# A nanobody against a winged helix regulator

A site that mixes exposed backbone, polar side chains and hydrophobic patches poses a chemical problem: a binder must cover the oily parts while replacing the hydrogen bonds that polar groups lose when water is displaced. Here the target was a winged helix family transcriptional regulator from Flavobacteriaceae, possibly a single domain of it, and the binder was a 125-residue nanobody.

Target sequence: MSNNNIYSNEVVFCNLKVDINKKKFFVDSKEVKLPKKEFKIIKLLISNPEKVFERKEIFDVVWGNDVIVGERTLDVHIRKLRKKIGGDYIRTIKGVGYALV

Starting nanobody: QVQLQESGGGLVQAGGSLRLSCAASGRLINVITYGWFRKAPGKEREFVAAINILLERTYYADSVKGRFAFSRDNAKNTVYLQMNSLKPEDTAVYYCVAGHPNLILGLSGTPDLYWGQGTQVTVSS

All complexes were modelled, so the structures and binding outcomes are predictions rather than measurements. Numbering runs sequentially along each chain, without an antibody scheme. Target residues are always identified as such; all others belong to the nanobody.

In the starting design, the first current lead, CDR1 ran along a target strand, with L28 and N30 hydrogen-bonded to the backbone of target E10. In CDR2, L54 and L55 rested against the target helix carrying K43 and S47, and E56 formed a salt bridge with target K23. CDR3 reached target S47 through H100, while framework residues met target Y7 and N21.

## Trial 1: L103R/G109P

L103R/G109P left computed binding essentially unchanged, and the current lead stayed. Neither CDR3 position held a steady target contact before or after, which probably explains why added charge and rigidity mattered little.

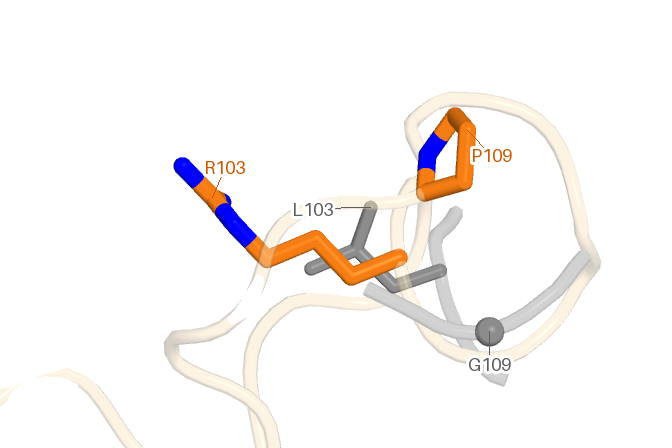
L103R/G109P, with no target residue near enough to draw; close-ups show old side chains gray, new ones orange and target residues blue. The close-ups each come from a single predicted structure, whose polar contacts are dashed; only those that persist from model to model count as bonds in the text.

## Trial 2: Y34F/P101V

Y34F/P101V was disfavored by the calculation. CDR1 position 34 lost its hydroxyl but still grazed target N9, and position 101 in CDR3 lost its faint contact with target S47. V31 gained a hydrogen bond to target N9, while framework N74 stopped packing against target N21. These small shifts do not clearly explain the decline.

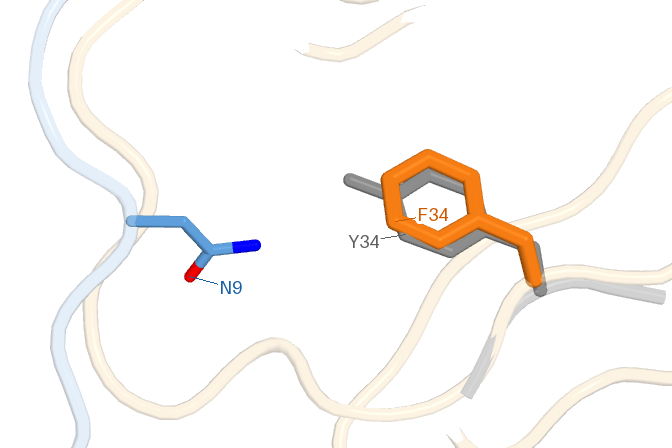
Y34F beside target N9.

## Trial 3: I29V/Y34F/N102G

With I29V/Y34F/N102G, computed binding went down sharply, and no reliable complex emerged. I29 had leaned on target V12, while Y34 and N102 only brushed the target. Without new contacts to inspect, the cause remained unclear.

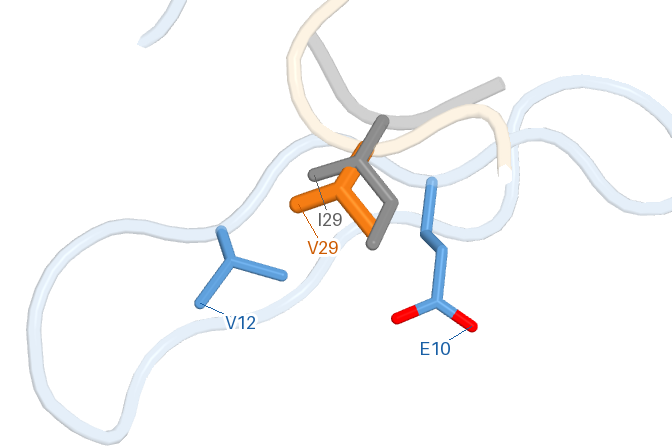
I29V near target E10 and V12.

## Trial 4: L28H/I29K/H100Y

L28H/I29K/H100Y scored far below the current lead and could not be placed with confidence. It made CDR1 more polar beside target N9 and V12, and replaced the histidine bonded to the backbone of target S47. A lysine may be a poor partner for that valine, but its effect was not isolated.

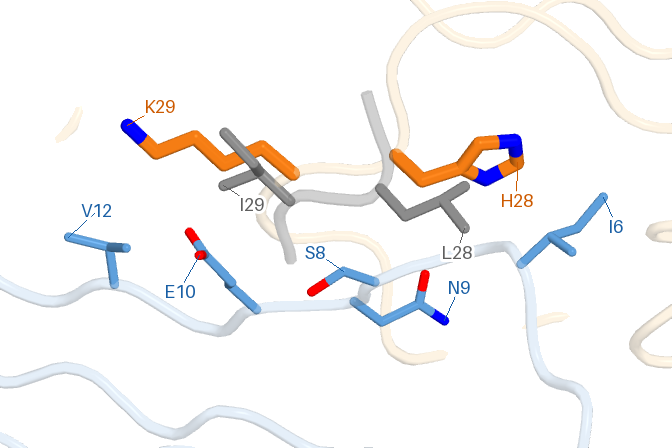
L28H/I29K along target S8, N9, E10 and V12.

## Trial 5: G26H/R27E/L28V/I29R

The modelled interface deteriorated with G26H/R27E/L28V/I29R. The nanobody shifted: R29 formed a salt bridge with target E10, and V28 paired with the backbone of target S8, while H26 and E27 made little contact. N30 lost its backbone bond to target E10, and L54 left target I20. The new charge pair apparently did not repay the disruption.

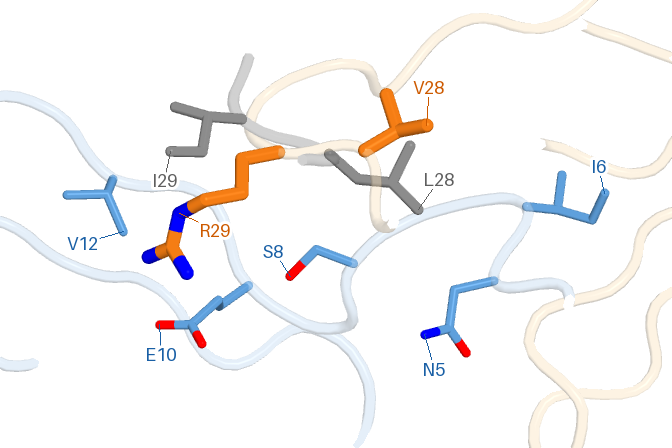
L28V/I29R near target S8, E10 and V12, with the old binder laid onto the new pose.

## Trial 6: N30T/Y34S/L55R/N102K

N30T/Y34S/L55R/N102K was computed to be strongly unfavorable, leaving the binding mode uncertain. N30 had hydrogen-bonded to the target strand, and L55 had covered target K43, L44 and S47. Arginine there could be repelled by the lysine, though any of the replacements might have contributed.

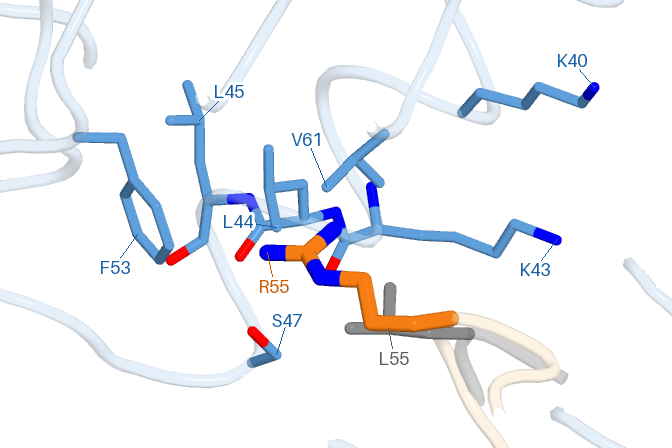
L55R near target K43, L44 and S47, with the variant laid onto the earlier pose.

## Trial 7: L28T/N30V/R57F

Computed binding went down with L28T/N30V/R57F. In a shifted pose, T28 met target I6 and V30 met target V11, while F57 in CDR2 had no steady partner. The hydrogen bonds from positions 28 and 30 disappeared, as did I29's contact with target V12. Packing seemed a poor substitute for strand pairing.

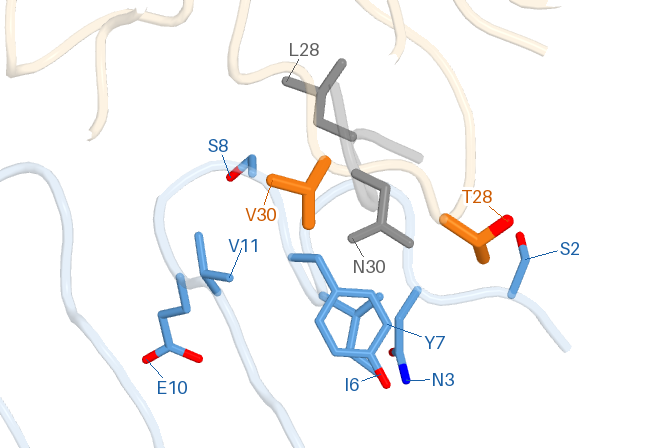
L28T/N30V near target I6, E10 and V11, with the old binder laid onto the new pose.

## Trial 8: V31I/P101V/N102G/L107P

The modelled interface improved with V31I/P101V/N102G/L107P, which became the current lead. Positions 101 and 102 had only skimmed the target. Now V101 nestled against target V11 and P49, and G102 made a backbone hydrogen bond with target S47. I31 remained peripheral and P107 had no steady contact, while L28 lost its bond to target E10 and N77 its bond to target N21.

Glycine's flexibility may have let valine reach this hydrophobic patch. However, P101V and N102G had each appeared in a disfavored variant alongside Y34F, so neither could take sole credit.

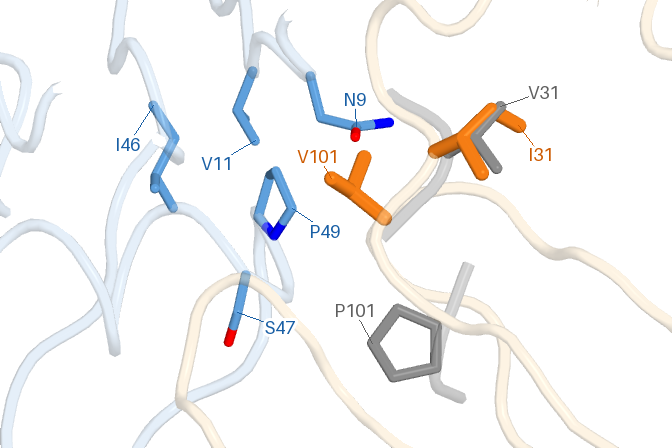
P101V/V31I near target N9, V11 and P49, with the old binder laid onto the new pose.

## Trial 9: L28R/Y34R/L54F/G102D

L28R/Y34R/L54F/G102D was heavily disfavored, and no dependable pose was found. In the current lead, Y34 hydrogen-bonded to target N9, and L54 sat among target V11, I20, K43 and S47. Phenylalanine may have fitted that space poorly, but three charges arrived at the interface with it.

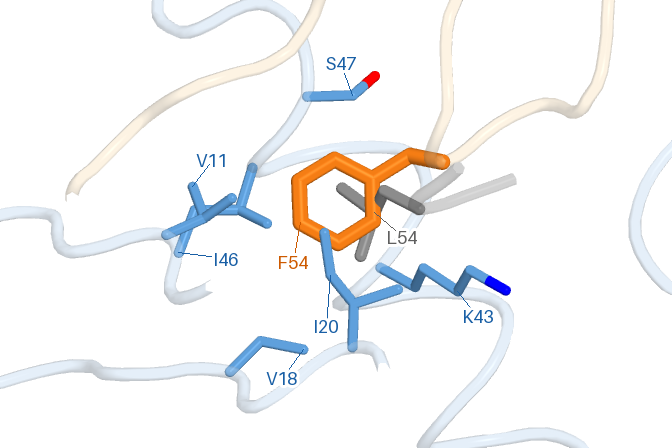
L54F among target V11, I20, K43 and S47.

## Trial 10: L28V/L54Q/L55F

A steep fall in computed binding followed L28V/L54Q/L55F, with no trustworthy placement. Both CDR2 leucines had lain against the target helix. Glutamine would bring a polar amide to a largely hydrophobic spot, and phenylalanine a broad ring beside it.

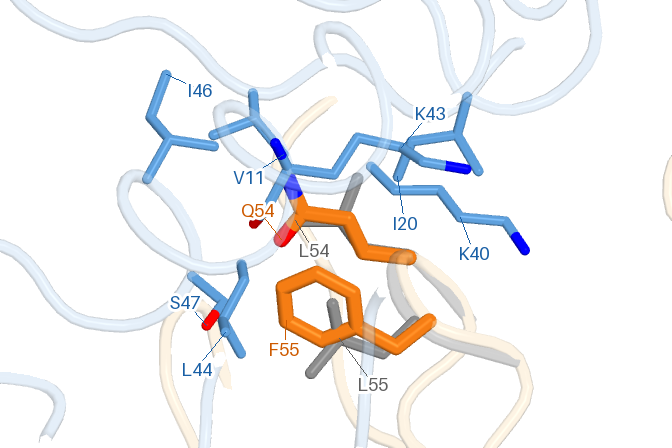
L54Q/L55F near target I20, K43 and L44, with the variant laid onto the earlier pose.

## Trial 11: N30Q/Y34H/L54F/G102S

N30Q/Y34H/L54F/G102S also scored far below the current lead, its pose unresolved. Positions 30, 34 and 102 had all supplied hydrogen bonds. Such bonds depend on geometry, so even a glutamine, one carbon longer than asparagine, might disturb them. L54F was again a possible cause.

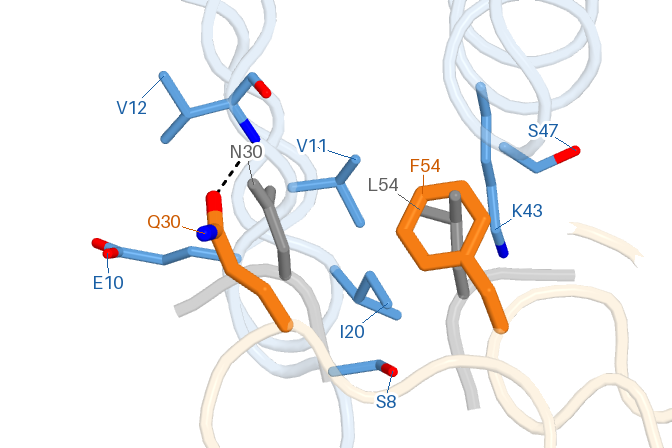
L54F/N30Q near target E10, V12, I20 and K43.

## Trial 12: L28W/L54I/L55I/E56F

The calculation strongly disfavored L28W/L54I/L55I/E56F and settled on no convincing complex. E56F removed the charge that had paired with target K23, and L28W added bulk beside target N9. The isoleucines kept CDR2 hydrophobic but branch closer to the backbone, which may have altered its fit.

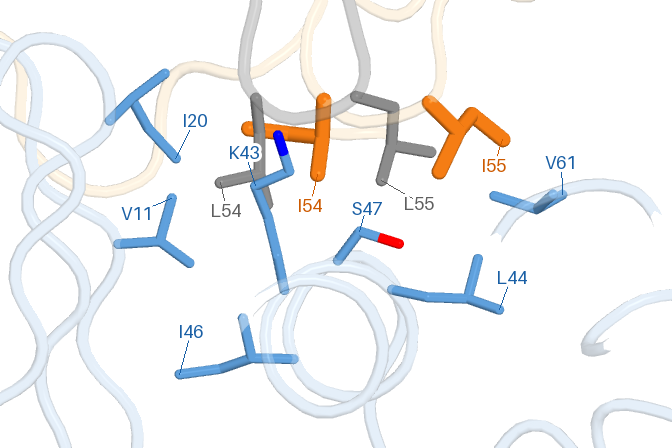
L54I/L55I near target I20, K43, L44 and S47.

## Trial 13: Y34A/L55I

With Y34A/L55I, the modelled interface deteriorated greatly. A34 lacked tyrosine's hydrogen bond to target N9. I55 still touched target K43 and L44, but met target V61 instead of S47. The E56 salt bridge also vanished, along with packing by I53 on target N9 and N74 on target N21, suggesting that the disturbance spread beyond the replaced positions.

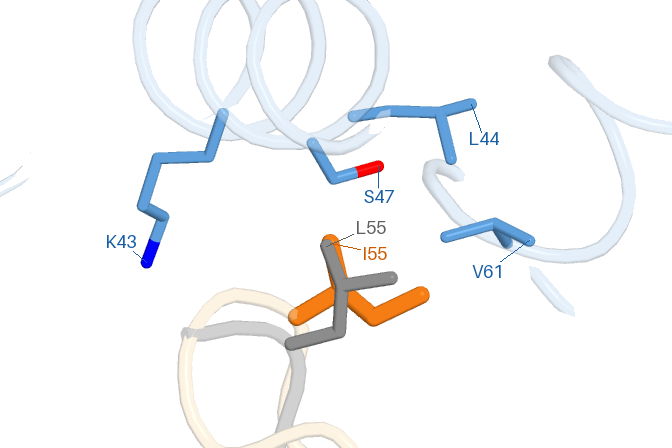
L55I beside target K43, L44, S47 and V61.

## Trial 14: I29F/Y34F/L54M

I29F/Y34F/L54M sent computed binding far down, without a credible pose. It put a ring where I29 had met target V12, removed Y34's hydroxyl and swapped the branched L54 for a flexible chain. Preserving hydrophobic character was apparently not enough.

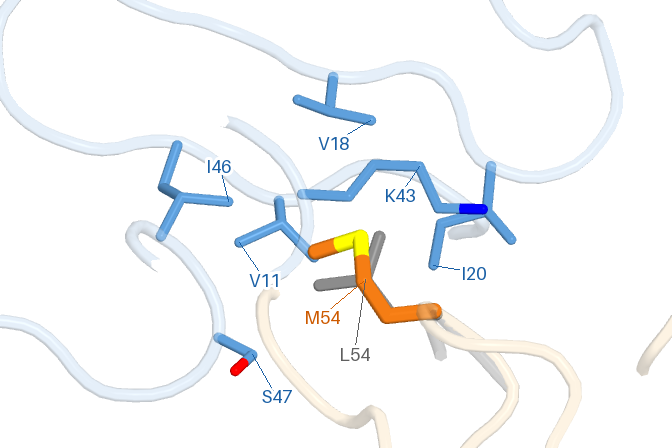
L54M among target V11, I20, K43 and S47.

## Trial 15: L28A/I29V/R57M

L28A/I29V/R57M was favored by the calculation and became the current lead. Where L28 had simply rested against target N9, A28 touched target Y7 and N9 and hydrogen-bonded through its backbone to target S8, N9 and E10. V29 kept the contact with target V12, while M57 had no steady partner.

A24 and Y34 also engaged target Y7, although I53 left target N9 and N77 lost its bond to target Y7. Closer strand pairing plausibly drove the gain, but no single replacement was isolated.

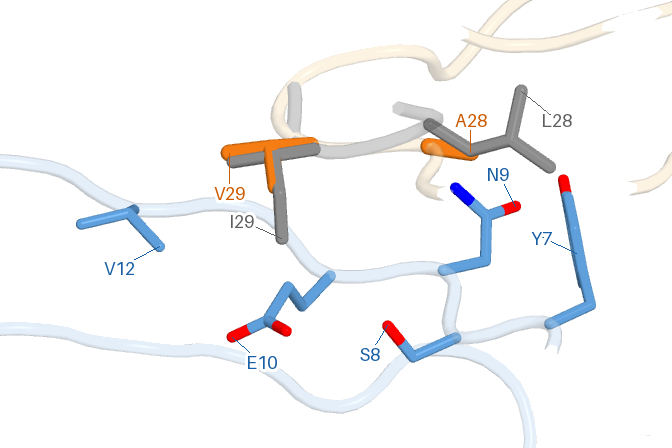
L28A/I29V along target Y7, S8, N9, E10 and V12.

## Trial 16: A28M/L54Y

A28M/L54Y was computed to be highly unfavorable, with no well-defined complex. It enlarged both the residue paired with the target strand and the one seated between target V11, I20 and the helix. Like every earlier variant lacking L54, it may have lost a close shape match.

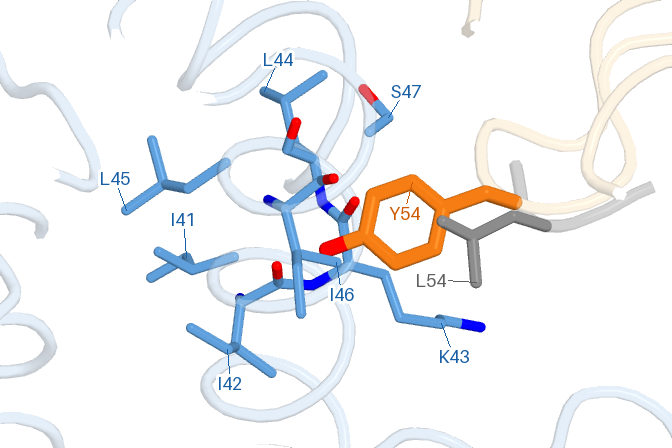
L54Y near target K43, I46 and S47, with the variant laid onto the earlier pose.

## Trial 17: G26T/V29I/N30H/V101T

G26T/V29I/N30H/V101T scored well below the current lead, a large drop that left the pose in doubt. Histidine replaced the asparagine bonded to target E10 and V12, and threonine brought a hydroxyl to the position facing target V11 and P49. Either could have been costly.

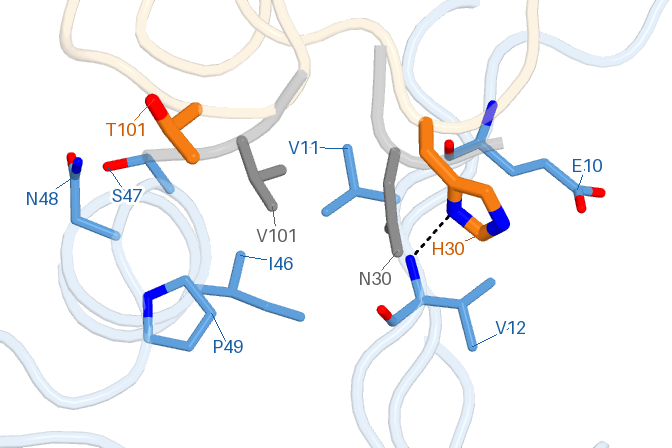
N30H/V101T near target E10, V11, V12 and P49.

## Trial 18: I32T/L54I/E56D

Computed binding dropped steeply with I32T/L54I/E56D, and the nanobody could not be reliably positioned. I32 in CDR1 and L54 had both rested against target S47. Besides altering that packing, the variant shortened the acidic side chain reaching target K23, perhaps straining the salt bridge.

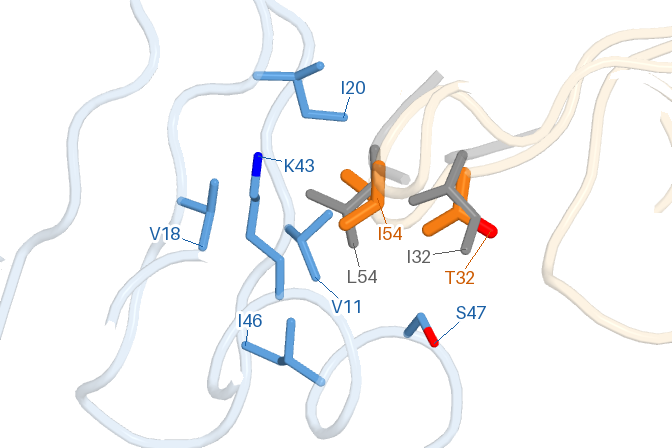
L54I/I32T near target V11, I20 and S47, with the variant laid onto the earlier pose.

## Trial 19: G26R/A28L

G26R/A28L scored above the current lead and replaced it. G26 had only grazed the target, whereas R26 lay against target I6 and Y7 and made a backbone hydrogen bond with target S8. The restored L28 kept the backbone pairing with target S8 and E10.

Framework K76 gained contact with target Y7, and N77 bonded to the backbone of target S8. A24 and Y34 lost their contacts with target Y7, and I31 its bond to target N9. Arginine made no salt bridge, so any benefit from it probably came through packing and strand pairing.

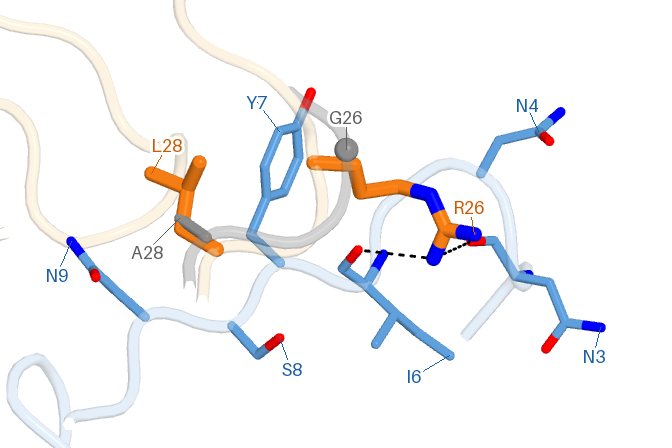
A28L/G26R along target I6, Y7, S8 and N9.

## The resulting design

Trial 19 gave the best design overall, with a confidently modelled interface and predicted binding far above the start. It carried G26R/I29V/V31I/R57M/P101V/N102G/L107P.

Final sequence: QVQLQESGGGLVQAGGSLRLSCAASRRLVNIITYGWFRKAPGKEREFVAAINILLEMTYYADSVKGRFAFSRDNAKNTVYLQMNSLKPEDTAVYYCVAGHVGLILGPSGTPDLYWGQGTQVTVSS

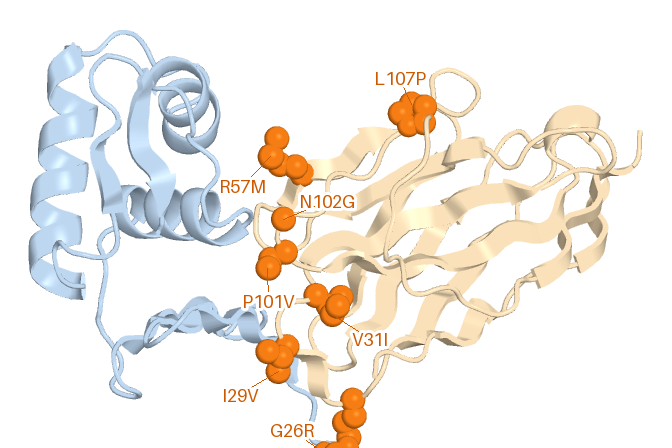
The final complex, with the target pale blue, the nanobody pale orange and side chains that differ from the start as orange spheres.

## What this target wants from a binder

The predictions favor a CDR1 whose backbone pairs with target S8 and E10 through positions 26, 28 and 30. They support arginine at 26 against target I6 and Y7, leucine or alanine at 28, a modest aliphatic residue at 29 against target V12, and asparagine at 30.

Around the target helix, they favor I32, L54 and L55, with I53 against target I20 and E56 reaching target K23. In CDR3, they favor valine at 101 against target V11, with glycine at 102 bonding to target S47. Framework R72, N74, K76 and N77 complete the interface at target N21, Y7 and S8.

The calculations argue against trading strand hydrogen bonds for isolated packing or charge contacts, and against rings or charges at 29. Every variant that replaced N30, Y34, L54, L55 or E56 was disfavored, even with similar side chains. Because those replacements always came with others, they are grounds for caution rather than proof that each residue is essential.